# Editing a minibinder against a DUF1987 protein

The surface this binder covered was mostly helical. One stretch of the target offered small side chains, a leucine, a lysine and several polar groups. Another combined a hydrophobic patch with hydroxyls and acids. The target was a DUF1987 domain-containing protein from a Bacteroidota bacterium, and its partner was an 83-residue minibinder.

Target sequence: MLRTMESLIIPEGTNTPNVRFDAMTGKLEIIGNSIPEDVAGFYQPVFDWLTQYIEQPAKNTELHIHLNYFNSASAKVILDILNYLEALLDRNVDVQVHWHYLDIDEDMFSTGKEFQSLVKLPFQFIQHVSE

Starting binder sequence: SAAELAIEAVKEIAKAFEELGNKEMFDEIEEVLENGGGSVEAIEAIIERFEKKVAGKTDYPARYMKLFLHLTGQAARRIKAAQ

The predicted pose of the binder on its target:
């Protein structure tokens, strides 16, 4: 009988995003702002979790990057996460990146396009209207 | 000043990427920026030159270099727009 891994839940902090990774559904969400003082320390649980997850992934994986702002160290971590998830492309499962951006945020959209061009994962771009 | 902000932004980006196997290229970029006075124009010239060098490459070190160049370009454009 297969073990079900627990979800990763990291509540939003002042300078750190809400992280909600659900192994059963494959919905992996990073929401808010990412400006951690210790980027490696903050994201280490994410990589520990992903290392287990890619051994027994859900049938469909959806990574949601929904950040209003992130610093350069966090941008590198996003690329690290995307490189990790490429391991799923050789498995009999589906994987997709949902990149969220505000319609007025040209830099966030452009950065999402850059990530899409760098990796082999399929992207969907989810536009939100700012008002 | 805008030049000081650009140099610091590029140094912070370079530090984030330095441990990924393209360290020599990132160190060269940083050295050129310091010797060139850190002007936005010097940053833009470096980006253009290294984009040509990395064009067509798809390996993991090239991915991080391309991300570095993208972020550095955004930083330079923000500083230029604020002048």

All structures and binding outcomes here were predicted from modeled complexes, not measured.

At the start, binder helix 1 laid I13, A16, F17 and L20 across target S72, A73 and K76. Helix 4 covered the rest. Its R63 and Y64 engaged the region around target N83, its K66 and L67 met hydrophobic side chains, and its H70, Q74 and R78 reached the region around target D107 and T111. Each variant was made from the baseline, meaning the best design so far, and compared with it. Edits always refer to the binder.

1. L20M/Y64K left predicted binding about the same, and the starting design remained the baseline. Y64 had rested against target K76, L79 and D80 and hydrogen-bonded to D80 and N83. Lysine only grazed that surface, and M20 made no lasting contact. Binder Y60 picked up target L79 and D80, which may have compensated.

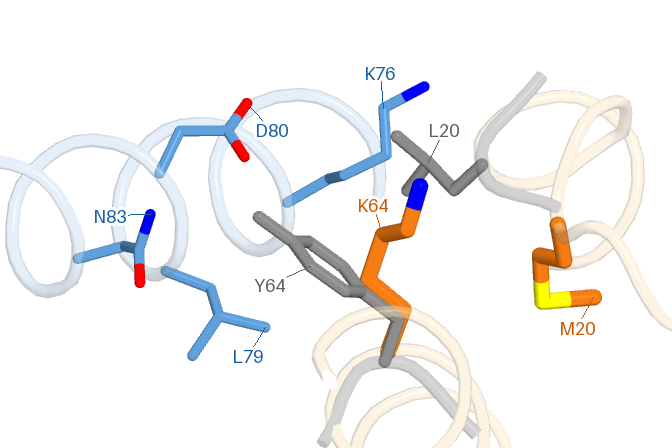
Y64K and L20M near target K76, L79, D80 and N83, with old side chains gray, new ones orange and target residues blue. These views use one predicted model apiece and draw its polar contacts as dashes; the description keeps to bonds found in a majority of the models.

2. A16Q/Y60Q made no clear difference to expected affinity and was not kept. Q16 touched target S72 and A73 just as alanine had. Q60 gained a hydrogen bond to target N83 while binder Y64 lost its own, so one partner seems simply to have replaced another.

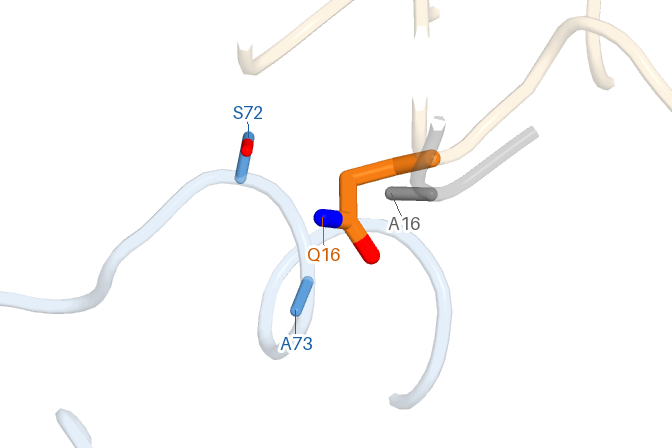
A16Q beside target S72 and A73.

3. K66A/H70I was predicted to weaken binding and was dropped. Isoleucine lay against target E114 and L118 but could not supply the histidine's hydrogen bond to target T111. A66 hardly reached target L118, where lysine had rested, and binder Q74 lost its hold on target D107. The new nonpolar contact apparently did not cover these losses.

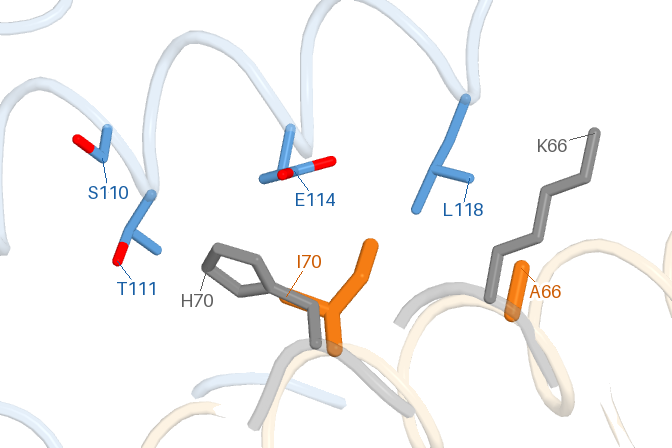
H70I and K66A with target S110, T111, E114 and L118.

4. With A16W/H70Y, predicted binding was essentially unchanged, so the baseline stood. Tyrosine preserved a polar ring at position 70, hydrogen-bonding to target S110 as well as T111. W16 reached target K76 as binder F17 lost it, and binder Q74 let go of target D107. Gains and losses plausibly balanced.

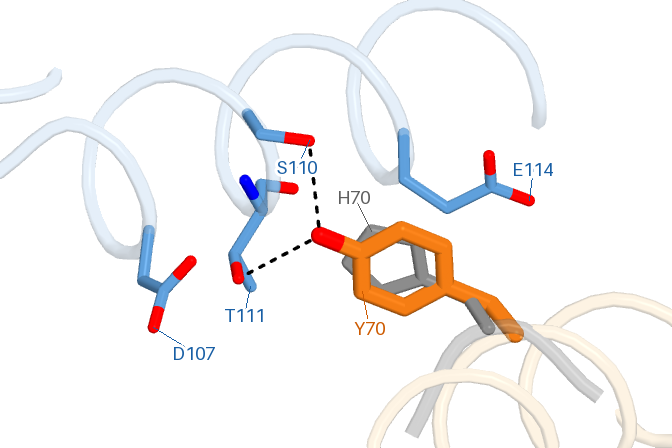
H70Y among target D107, S110, T111 and E114.

5. E19D/R78N was predicted to strengthen binding and became the baseline. E19 had made no consistent contact, but the shorter aspartate formed a salt bridge with target K76. That lysine also bonded to the backbone of binder A16 and left binder L20. N78 held target D107 by a hydrogen bond in place of a salt bridge. The new pairing around the lysine may explain the gain, though neither edit was tested alone.

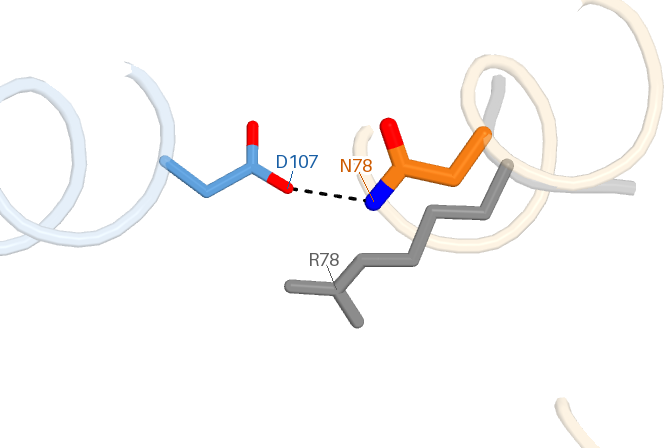
R78N next to target D107.

6. A16Q/L71V/Q74N was expected to reduce affinity and was set aside. Q74 had hydrogen-bonded to target T111 and the backbone of target D107, and asparagine, one carbon shorter, scarcely reached either. V71 gained firmer contact with target S72, but Q16 kept only target A73, and binder D19 lost its salt bridge. Reduced reach at position 74 was one likely cost.

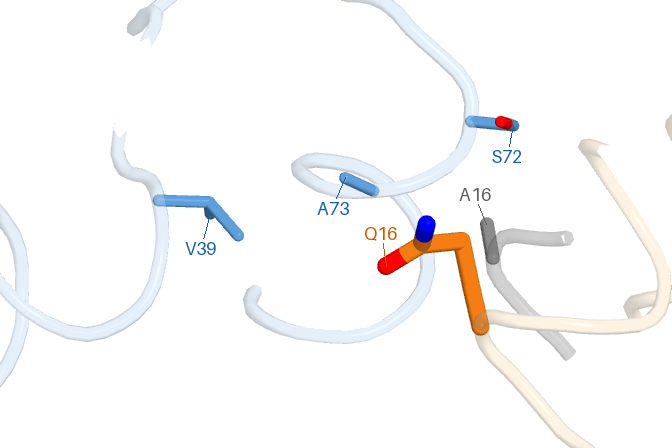
A16Q with target V39, S72 and A73.

7. Predicted binding was far weaker for F17W/Y60E/L67G, which was discarded. The complex could not be modeled reliably, so only the old contacts offer clues. L67 had nestled against target A75, L79 and F115, and glycine would leave that patch uncovered while possibly loosening the helix. The edits at F17, beside target K76, and Y60, beside target N83, may also have contributed.

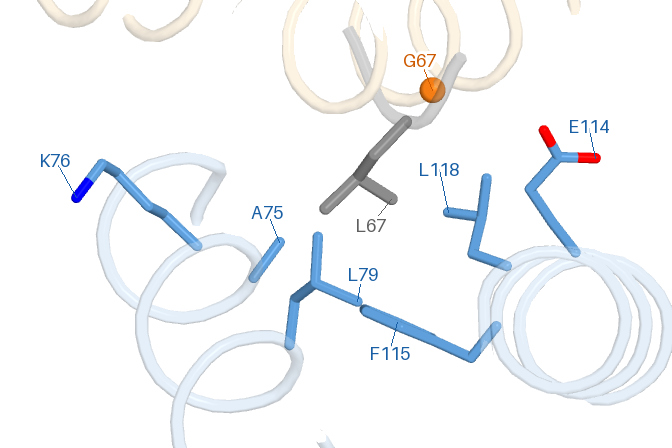
L67G with target A75, K76, L79, E114, F115 and L118.

8. R63N/L71N was predicted to impair binding severely, leaving the baseline in place. Arginine had made a salt bridge with target E86 and a hydrogen bond with N83 while lying along target L118 and V119. Short, neutral N63 retained only the L118 interactions. N71 skimmed the surface as leucine had, and binder A16 lost its backbone bond to target K76. The arginine's lost network looks the likelier cause.

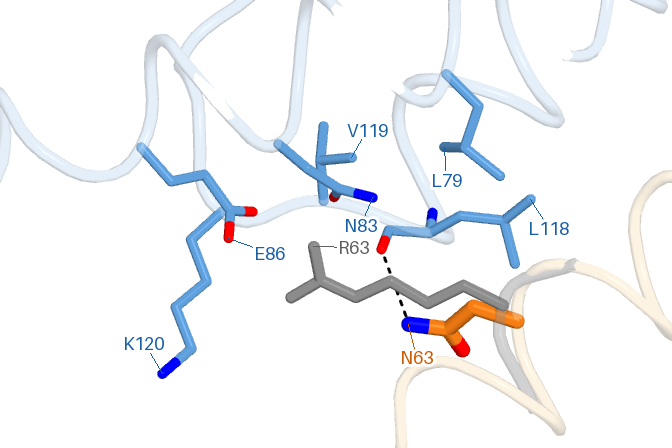
R63N with target L79, N83, E86, L118, V119 and K120.

9. D19F/R63K was expected to bind about as well as the baseline and was not adopted. Lysine kept the links to target N83 and E86 while giving up target L118 and V119, roughly the reverse of asparagine. This suggests that a long, positive side chain mattered most here. F19 traded the salt bridge with target K76 for simple packing.

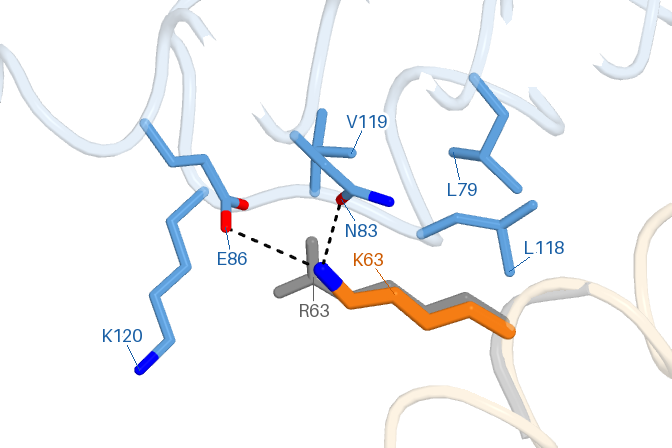
R63K with target L79, N83, E86, L118, V119 and K120.

10. H70K/Q74L was expected to be a much weaker binder and went no further. Both original side chains had hydrogen-bonded to target T111, and neither replacement did. K70 bonded to target S110 instead, while L74 touched target D107 without bonding to its backbone. Depriving the threonine hydroxyl of these partners was probably costly.

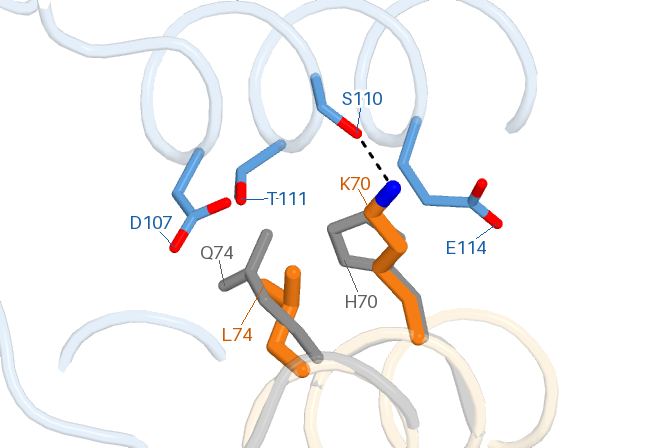
H70K and Q74L facing target D107, S110, T111 and E114.

11. For A16L/Y64F/Q74F, predicted binding was much weaker, and the baseline held. Both phenylalanines still touched the target but could not hydrogen-bond, so position 64 lost its bonds to target D80 and N83, and position 74 those to target D107 and T111. L16 kept only target S72, and binder D19 and N78 lost their polar links too. Added contacts elsewhere seem to have been a poor substitute.

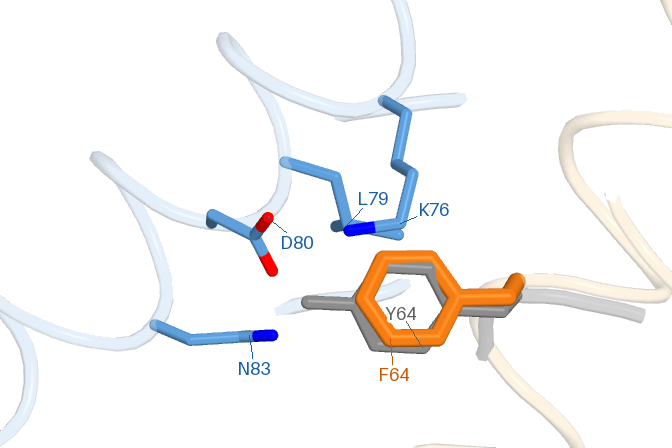
Y64F against target K76, L79, D80 and N83.

12. F17I/Y64H was predicted to impair binding and was not retained. Histidine preserved much of the tyrosine's role, including the bond to target D80, but missed target N83. I17 lost target K76, and binder I13 and A16 lost their packing at target S72 and A73. Since Y64 had been replaced without predicted harm in variant 1, the looser fit of helix 1 may have mattered.

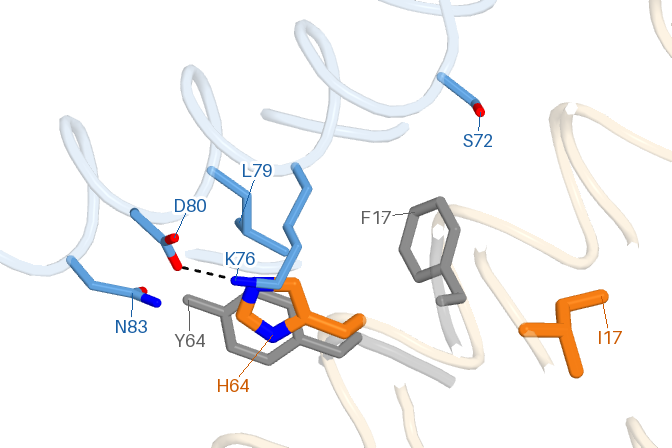
Y64H and F17I with target S72, K76, L79, D80 and N83.

13. A16G/E28F/N78R was expected to enhance affinity and was carried forward as the new baseline. Restoring R78 recovered the salt bridge with target D107. G16 made less contact than alanine, but binder I13 gained a backbone hydrogen bond to target S72, and binder L20 and L71 settled against target K76 and S72, respectively. Glycine may have allowed a closer approach. Position 28, on helix 2, had no stable target contact before or after, so contacts cannot explain any role it played.

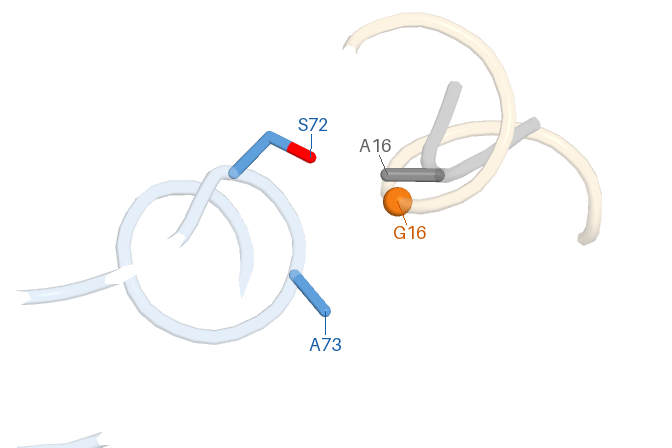
A16G beside target S72 and A73.

14. G16A/E30D had little effect on predicted binding, so G16 stayed. Alanine regained target S72 and A73 at the expense of the binder's I13 backbone bond and some packing by F17 and L20. Position 30 remained out of contact. The even trade argues against crediting glycine alone for the previous gain.

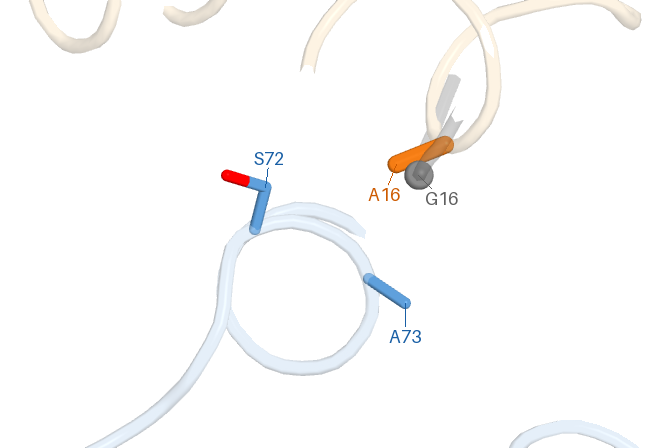
G16A beside target S72 and A73.

15. Y60F/R63D/Y64R was predicted to weaken binding greatly and was rejected. No dependable arrangement of the complex emerged. All three original residues had contacted target N83, and aspartate would put a negative charge where R63 had paired with target E86. Repulsion there is a reasonable guess, but it cannot be separated from the loss of the tyrosines.

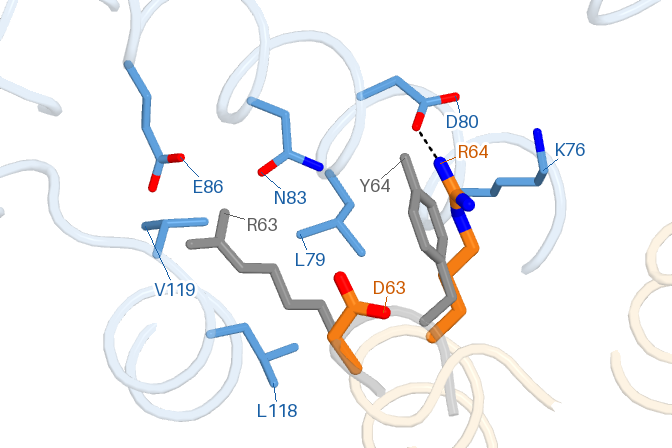
Y64R and R63D with target K76, L79, D80, N83, E86, L118 and V119.

16. Expected affinity held steady with G16D/K66R, and the baseline did not change. D16 hydrogen-bonded to target S72 and the backbone of A73. R66 stayed on target L118 and added bonds to target E114 and S117. However, binder I13, F17 and L20 lost the same contacts as in variant 14, perhaps cancelling the benefit.

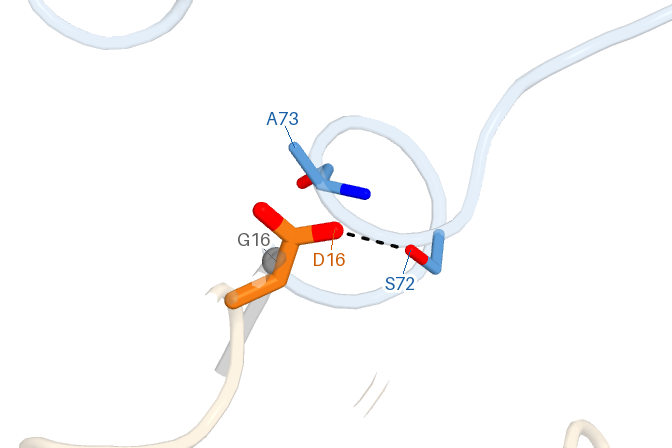
G16D beside target S72 and A73.

17. R63F/K66L/H70S was expected to reduce affinity sharply and was dropped. F63 and L66 both leaned on target L118, but the arginine's bonds to target N83 and E86 were gone. Little S70 touched only target E114, losing S110 and T111. Hydrophobic contact apparently could not replace polar anchors on both sides of the site.

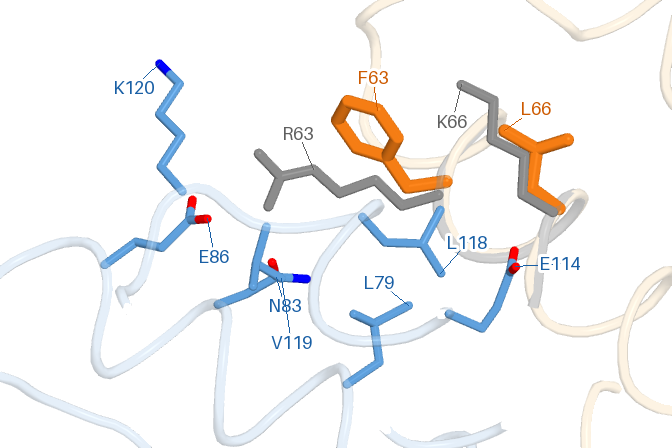
R63F and K66L with target L79, N83, E86, E114, L118, V119 and K120.

18. Predicted binding was far weaker with G16A/K66E/L71F, so it was not kept. E66 still touched target L118 but brought a negative charge close to target E114. The bulkier F71 contacted target A75 and T111 in place of S72, while A16 again met target S72 and A73. G16A had been tolerated in variant 14, which points toward charge repulsion, crowding by the ring, or both.

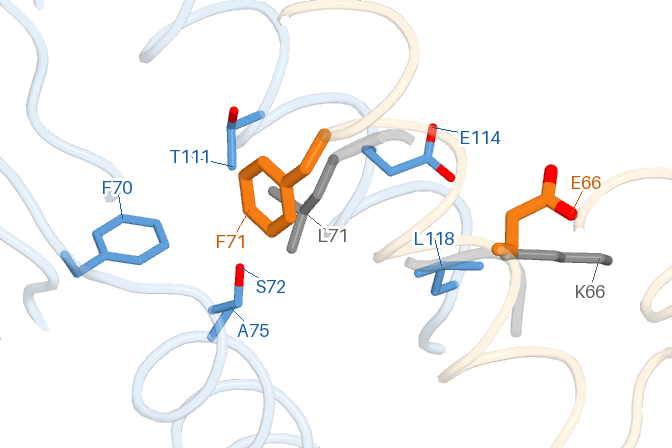
L71F and K66E with target F70, S72, A75, T111, E114 and L118.

The best design overall was variant 13, which differed from the start by A16G/E19D/E28F, position 78 having returned to arginine. It was expected to be a far stronger binder than the starting design, and its interface was modeled with confidence.

Final binder sequence: SAAELAIEAVKEIAKGFEDLGNKEMFDFIEEVLENGGGSVEAIEAIIERFEKKVAGKTDYPARYMKLFLHLTGQAARRIKAAQ

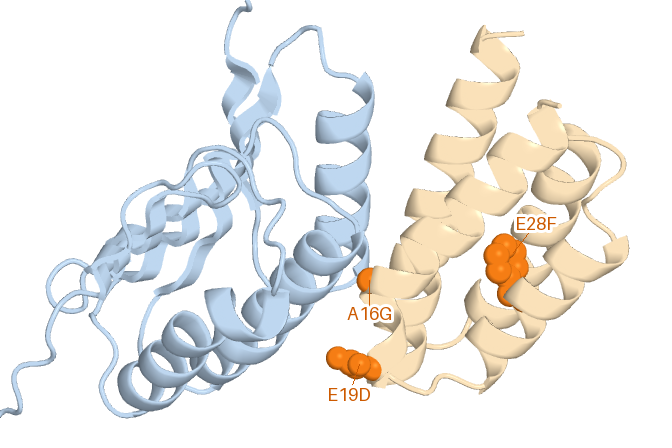
The final complex, with the target pale blue, the binder pale orange and side chains that differ from the start as orange spheres.

Against this target, the predictions favored a helix 4 with a hydrophobic center and polar anchors on either side. In the center, binder L67 covered target A75, L79 and F115, with L71 nearby at target S72. On one side, position 63 suited arginine or lysine, long enough to reach target N83 and E86, and a tyrosine at 64, or possibly 60, served target D80. On the other, a polar ring at 70 and glutamine at 74 bonded to target T111, while R78 paired with target D107. Lysine or arginine at 66 fitted beside target L118 and E114. Helix 1 covered target S72 and K76 through I13, F17 and L20, and accepted several side chains at 16 and 19.

Because edits came in groups, these preferences are inferences. The predictions argued against glycine at 67, acids at 63 or 66, a bulky ring at 71, and, most consistently, short or purely hydrophobic replacements for the polar anchors at 63, 70 and 74.